A tyrosine on one of the target's loops anchors this site, with several side chains of the starting nanobody gathered around it. The target is a YbbR-like domain-containing protein from Clostridia. Every structure and binding outcome here is predicted by a model, and none is measured.

Target sequence: MEKVMVSAPPGVHVVTPVVEPAEVLVSGPESILENVQSAHVEVDTGGAQENFVHILPVVGSGNSLDDKYQIMVSPSMAKVFIPVVMGGFEKRVPVEVVLTGAPAAGYEMKRVVVQPQEIRIFGYRDMLNSINHLSTYPVNISGKDRSFTTSAGIKIPASVDTETVAVNVFVDVKQK

Starting nanobody: EVQLVESGGGLVQAGGSLRLSCVASGITLINRGMAWYRQPPGNERDWVATIARSRTGYADSVKGRFTVSRDNAKNTLYLQMNSLEPEDTATYYCWDADTEIWGQGTLVTVSS

Numbering runs sequentially along each chain and follows no antibody scheme. The tyrosine is target Y137, met by binder A35, Y37, W47, T50 and W95. Nearby, the binder's CDR2 and CDR3 loops engage a target loop running from K155 to E163. All mutations are in the binder, and each round builds on the current lead, initially the starting nanobody.

Q: Binder R32, in CDR1, only grazes target A158. Any binding penalty from R32Y?

A: Yes, a penalty is predicted. The model cannot place the variant confidently on the target. The tyrosine trades a flexible, charged side chain for a ring, but so faint an original contact does not explain the loss.

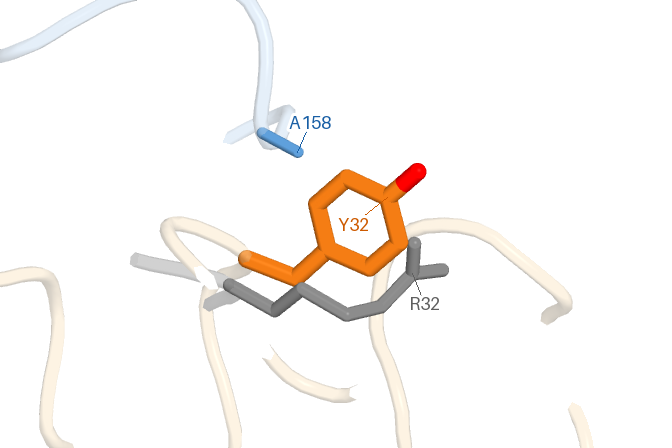
R32Y near target A158, with the old side chain gray, the new one orange and target residues blue. In every panel, a dashed line is a polar contact in that particular model; the discussion ignores those that don't recur across predictions.

Q: Binder A35 in CDR1 rests on target Y137, while D98 in CDR3 lies against target P157 and A158 and hydrogen-bonds to the A158 backbone. If A35L+D98I were made, would binding suffer?

A: Yes, predicted binding would suffer, and no reliable pose emerges. Leucine may crowd the tyrosine, and isoleucine's side chain cannot hydrogen-bond, so either mutation could be responsible.

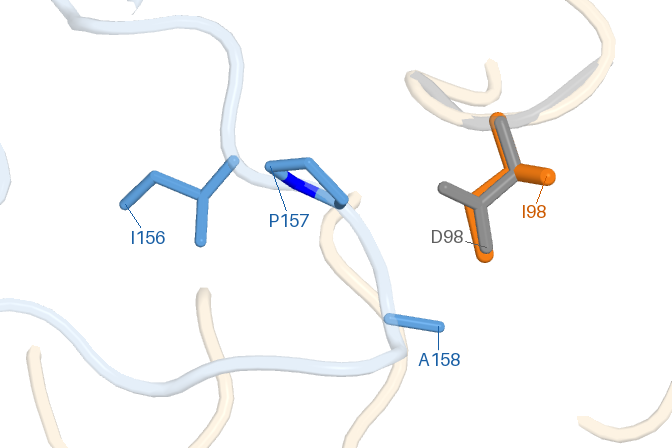
D98I beside target I156, P157 and A158.

Q: Binder A52 in CDR2 sits against target I156, and binder D98 holds the target's A158 backbone. Tell me whether A52V+D98V binds better or worse than the current lead.

A: Worse, by prediction, with the binder's placement uncertain. Valine at 98 gives up the aspartate's hydrogen bond, a plausible cause, though its effect cannot be separated from the added branching at 52.

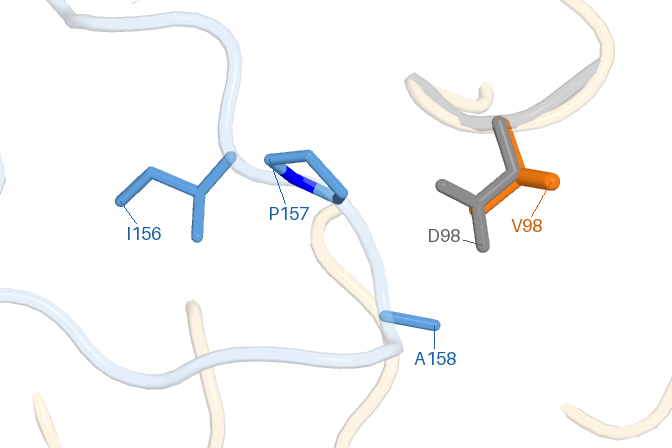
D98V with target I156, P157 and A158.

Q: Take binder A35 on target Y137 again, and binder D98 on target P157 and A158. Any binding penalty from A35N+D98F?

A: Yes, the model predicts one and settles on no convincing complex. An amide may suit the space beside the tyrosine poorly, or the phenyl ring may be no substitute for a backbone hydrogen bond.

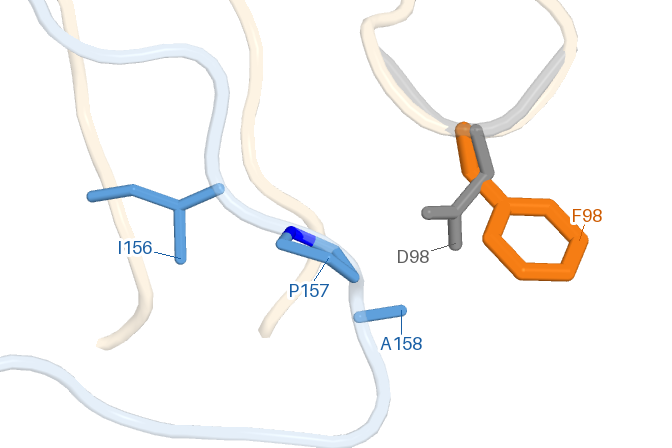
D98F next to target I156, P157 and A158.

Q: Binder G33 in CDR1 just brushes target I156. If G33L were made, would binding suffer?

A: Yes, binding is expected to suffer, and the variant finds no dependable pose. Glycine takes almost no room and allows unusual backbone angles, and either property could matter here.

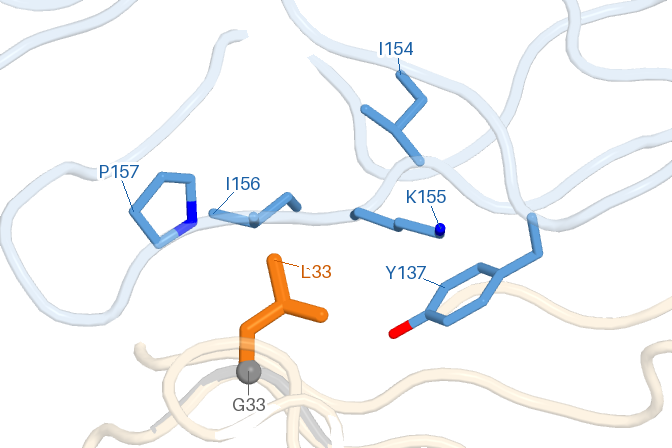
G33L among target Y137 and I154 through P157.

Q: Return to binder R32 and its light touch on target A158. Does R32I leave binding better or worse than the current lead?

A: Worse, the model says, again without a trustworthy placement. With both an aromatic and an aliphatic replacement losing, the arginine may contribute through charge or loop shape.

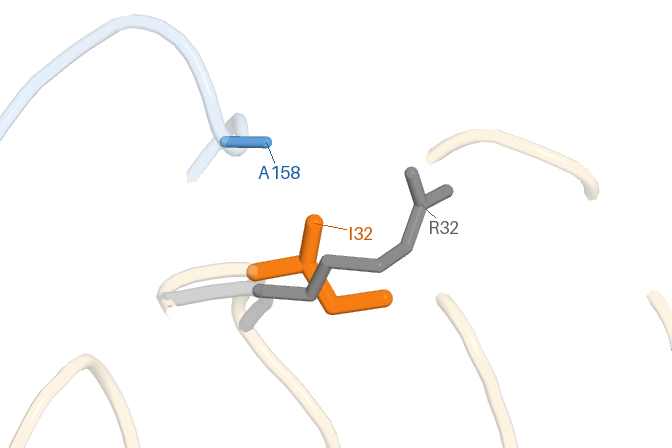
R32I near target A158.

Q: Binder R53 in CDR2 contacts target M86, forms a salt bridge with D161 and hydrogen-bonds to the A158 backbone. Any binding penalty from R53I?

A: None; the prediction is a bonus, and this becomes the current lead. Isoleucine lies against target V15, S159, V160 and D161. Binder N31 gains a backbone-to-backbone hydrogen bond with target S159, and binder S54 bonds to target D161. The loops may settle in a way that repays the lost salt bridge.

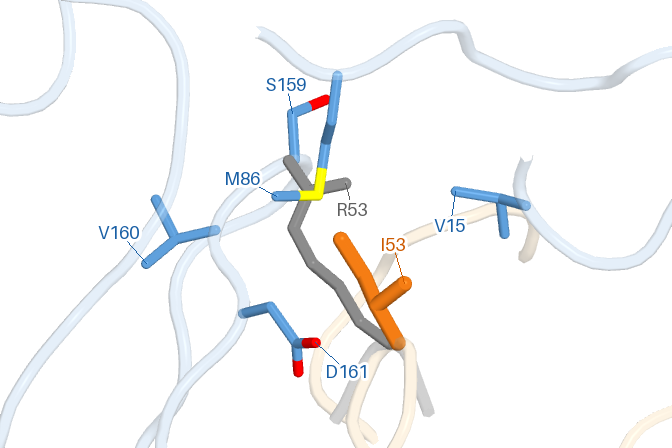
R53I with target V15, M86, S159, V160 and D161.

Q: Binder G33 skims target I156, while R55 in CDR2 bonds to the target backbone at T162 and E163 and leans on E163 and V165. If G33K+R55I were made, would binding suffer?

A: Yes, predicted binding would suffer badly, leaving no credible pose. Bulk at 33 and the loss of the arginine's hydrogen bonds are both reasonable suspects.

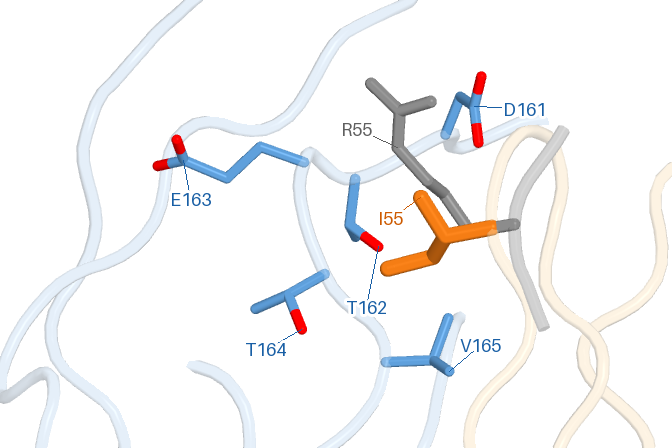
R55I alongside target D161 through V165.

Q: Binder D98 still meets target P157 and bonds to the A158 backbone. Tell me whether D98M alone binds better or worse than the current lead.

A: Far worse in the model, which cannot dock it with confidence. This round isolates position 98. Every hydrophobic replacement there has been part of a losing design, suggesting that the short, hydrogen-bonding carboxylate matters.

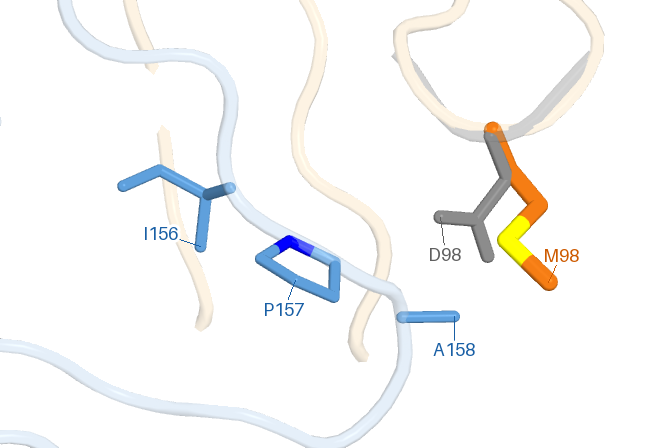
D98M beside target I156, P157 and A158.

Q: Binder T56 in CDR2 hardly reaches target V165. Any binding penalty from T56F?

A: Yes, a computed penalty. Phenylalanine engages V165 no more than threonine does, and binder W47 loses its packing against target A152. The ring seems to disturb the neighboring fit while adding nothing.

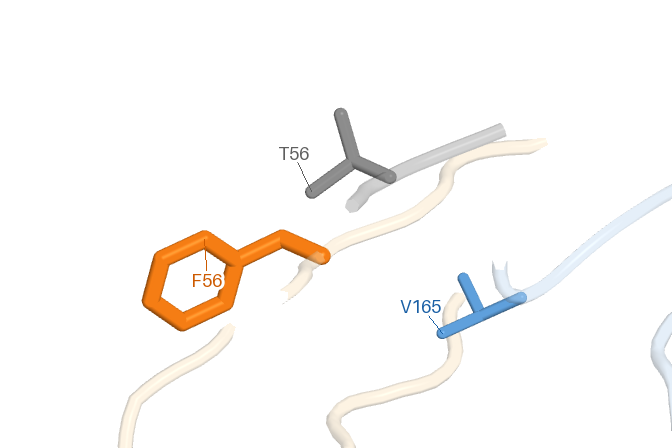
T56F near target V165.

Q: Binder G33 lightly touches target I156, and binder I53 rests against target V15 and S159 through D161. If G33L+I53L were made, would binding suffer?

A: Yes, a large loss is predicted, with no well-defined pose. G33L is already unfavorable alone, so it may account for much of this, and leucine at 53 cannot be judged separately.

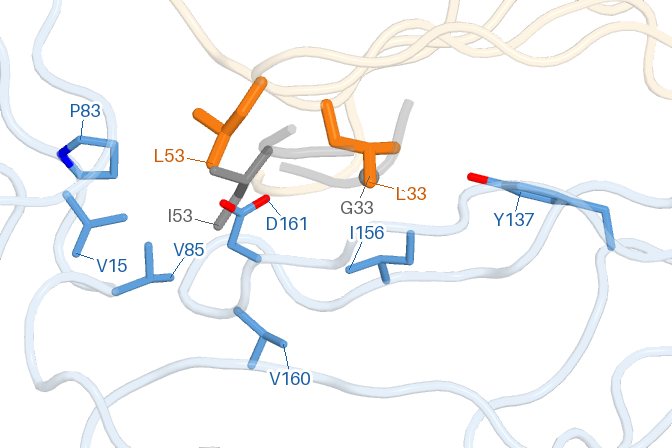
G33L+I53L with target residues including V15, Y137, I156, V160 and D161.

Q: Binder Y58 in CDR2 grazes target S151, and A97 in CDR3 presses on target K155. Does Y58W+A97G leave binding better or worse than the current lead?

A: Worse, as modelled. Tryptophan still only grazes S151, while glycine makes marginal contact with target Y137 and K155. Losing the methyl group against the lysine is a likely cost, though the larger ring may share the blame.

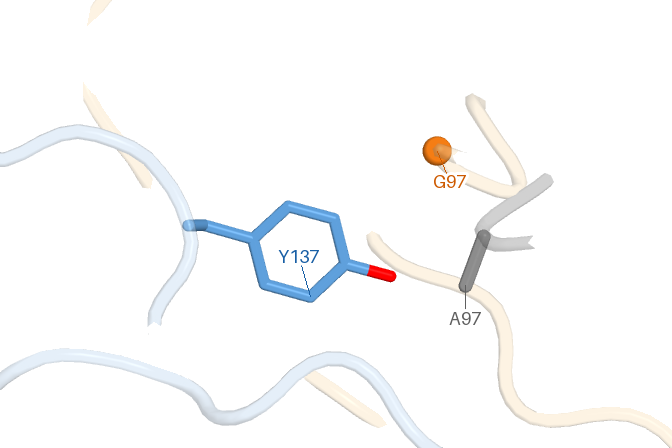
A97G near target Y137.

Q: Stay with binder A97, whose methyl group meets target K155. Any binding penalty from A97V?

A: None; it is a large predicted bonus, and A97V joins R53I in the current lead. Valine keeps the K155 contact. Binder T50 gains a hydrogen bond to target Y137, binder R55 gains a salt bridge with target D161, and binder S54 switches its bond from target D161 to T16. Valine probably fits the lysine's hydrocarbon stem more fully, adjusting how the whole binder sits.

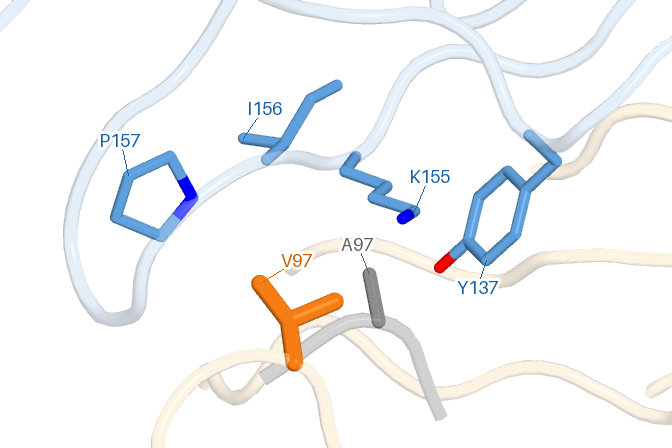
A97V with target Y137, K155, I156 and P157.

Q: In CDR2, binder A52 lies on target I156, and binder G57 scarcely meets target V165. If A52H+G57A were made, would binding suffer?

A: No, predicted binding would improve, and both mutations enter the current lead. Histidine keeps the I156 contact and hydrogen-bonds to the target backbone at P157 and V160, while alanine brushes target G153, V165 and A166. Binder D98 picks up packing on P157, although binder N31 loses its bond to target S159 and binder T50 its contact with V165. The histidine's bonds may explain the gain, but the pair is tested together.

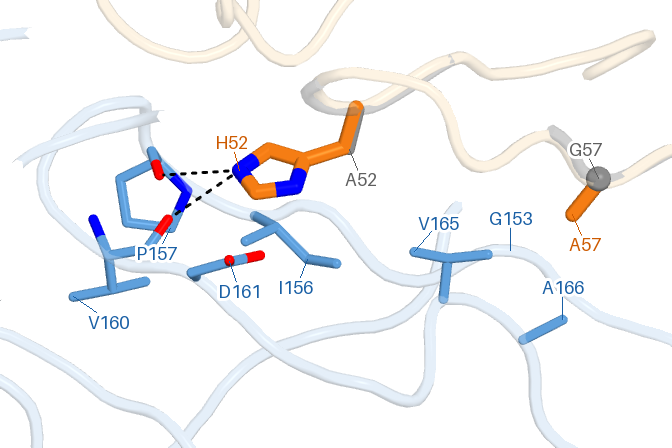
A52H+G57A with target residues including G153, I156, P157, V160 and V165.

Q: Binder M34 in CDR1 has only glancing contact with target Y137. Tell me whether M34L binds better or worse than the current lead.

A: Neither; predicted binding looks about equal, and methionine stays. Leucine's contact is just as faint, which may explain the tolerance. Backbone bonds from binder H52 to target P157 and binder D60 to target S151 disappear at no evident cost.

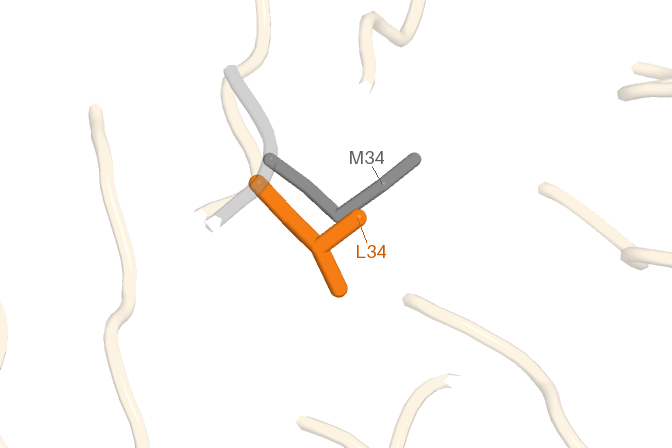
M34L, with no target residue close enough to be drawn.

Q: Binder H52 touches target I156 and bonds to the P157 and V160 backbone, while binder I53 now rests on target D161. Any binding penalty from H52A+I53N?

A: None predicted, and no bonus either, so the current lead stands. Alanine retains only the I156 contact, but asparagine hydrogen-bonds to D161. Binder R55 gains a bond to the target's E163 backbone, and binder A57 settles on target V165. These gains may offset the histidine's lost bonds.

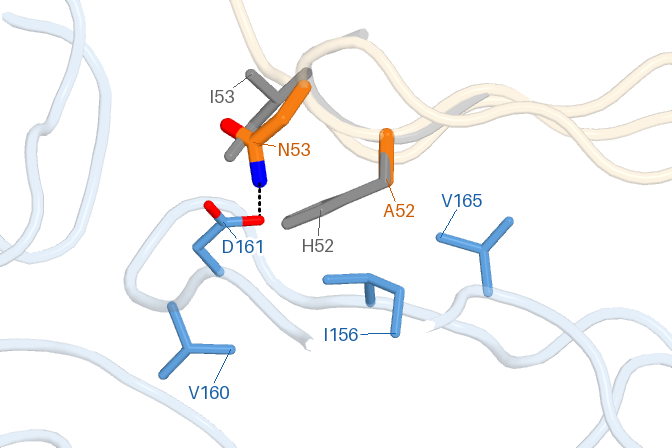
H52A+I53N with target I156, V160, D161 and V165.

Q: Binder A35 sets its small side chain against target Y137. If A35Y were made, would binding suffer?

A: Yes, and severely, according to the prediction. The new tyrosine bonds to the target backbone at I154 and I156, and binder D60 gains a bond to target S151. Yet binder Y37, D46 and T50 lose contacts with target P138, N140 and Y137, respectively. The ring probably wedges this patch apart, costing more than the new bonds return.

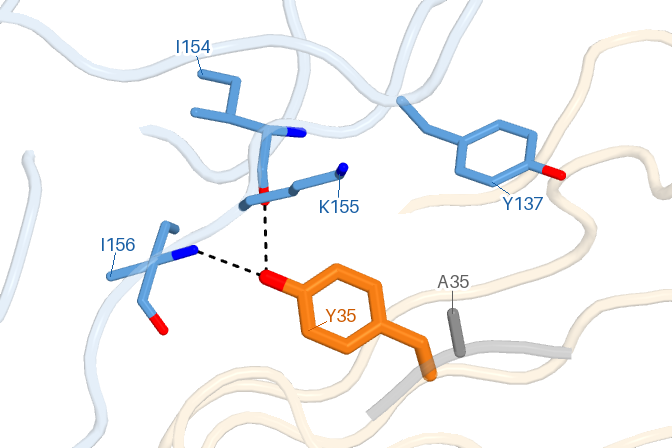
A35Y among target Y137, I154, K155 and I156.

Q: Binder I30 in CDR1 has no lasting target contact, and binder I53 lies against target D161. Does I30S+I53R leave binding better or worse than the current lead?

A: Better, by prediction, and both are kept. Serine also makes no steady contact. The restored arginine forms a salt bridge with D161 and bonds to the target backbone at A158 and V160, while binder R55 gains a backbone bond to target E163. Since removing this arginine helps in the starting design, its value may depend on its changed neighbors, or serine may contribute indirectly.

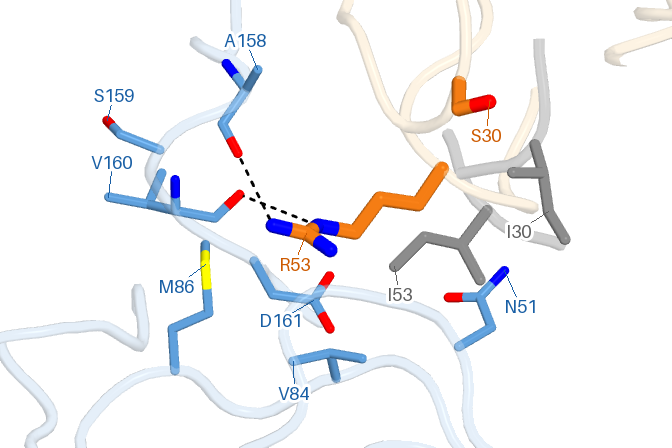
I30S+I53R with target residues including M86, A158, S159, V160 and D161.

That design is the best overall and is predicted to bind far better than the start, with a confidently modelled interface. It carries I30S+A52H+G57A+A97V, with position 53 back at its original arginine.

Final sequence: EVQLVESGGGLVQAGGSLRLSCVASGITLSNRGMAWYRQPPGNERDWVATIHRSRTAYADSVKGRFTVSRDNAKNTLYLQMNSLEPEDTATYYCWDVDTEIWGQGTLVTVSS

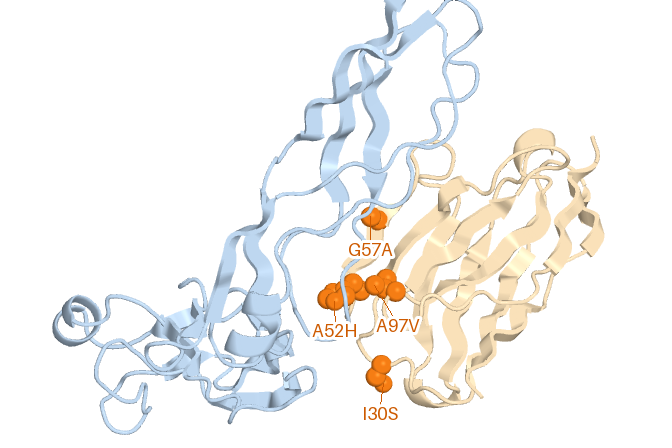
The whole final complex, with the target pale blue, the binder pale orange and side chains that differ from the start as orange spheres.

So what does this target want? Around its Y137, the predictions favor aromatic packing from binder Y37, W47 and W95, a hydrogen bond from T50, and a small residue at 35. Binder framework residues D46 and D60 add polar contacts, the former to target N140 and the latter to T150 and S151. Against target K155 and I156, a compact hydrophobic valine at binder 97 gives the clearest predicted gain from a single mutation.

Along the target backbone from P157 to E163, the predictions favor hydrogen-bonding partners: binder D98, R55, H52 and R53, the last also pairing with target D161. Positions 52 and 53 accept more than one solution and are best judged together. The predictions argue against bulk at binder 33, 35 or 56, hydrophobic replacements for D98, and exchanging R32 for tyrosine or isoleucine, however little it appears to touch.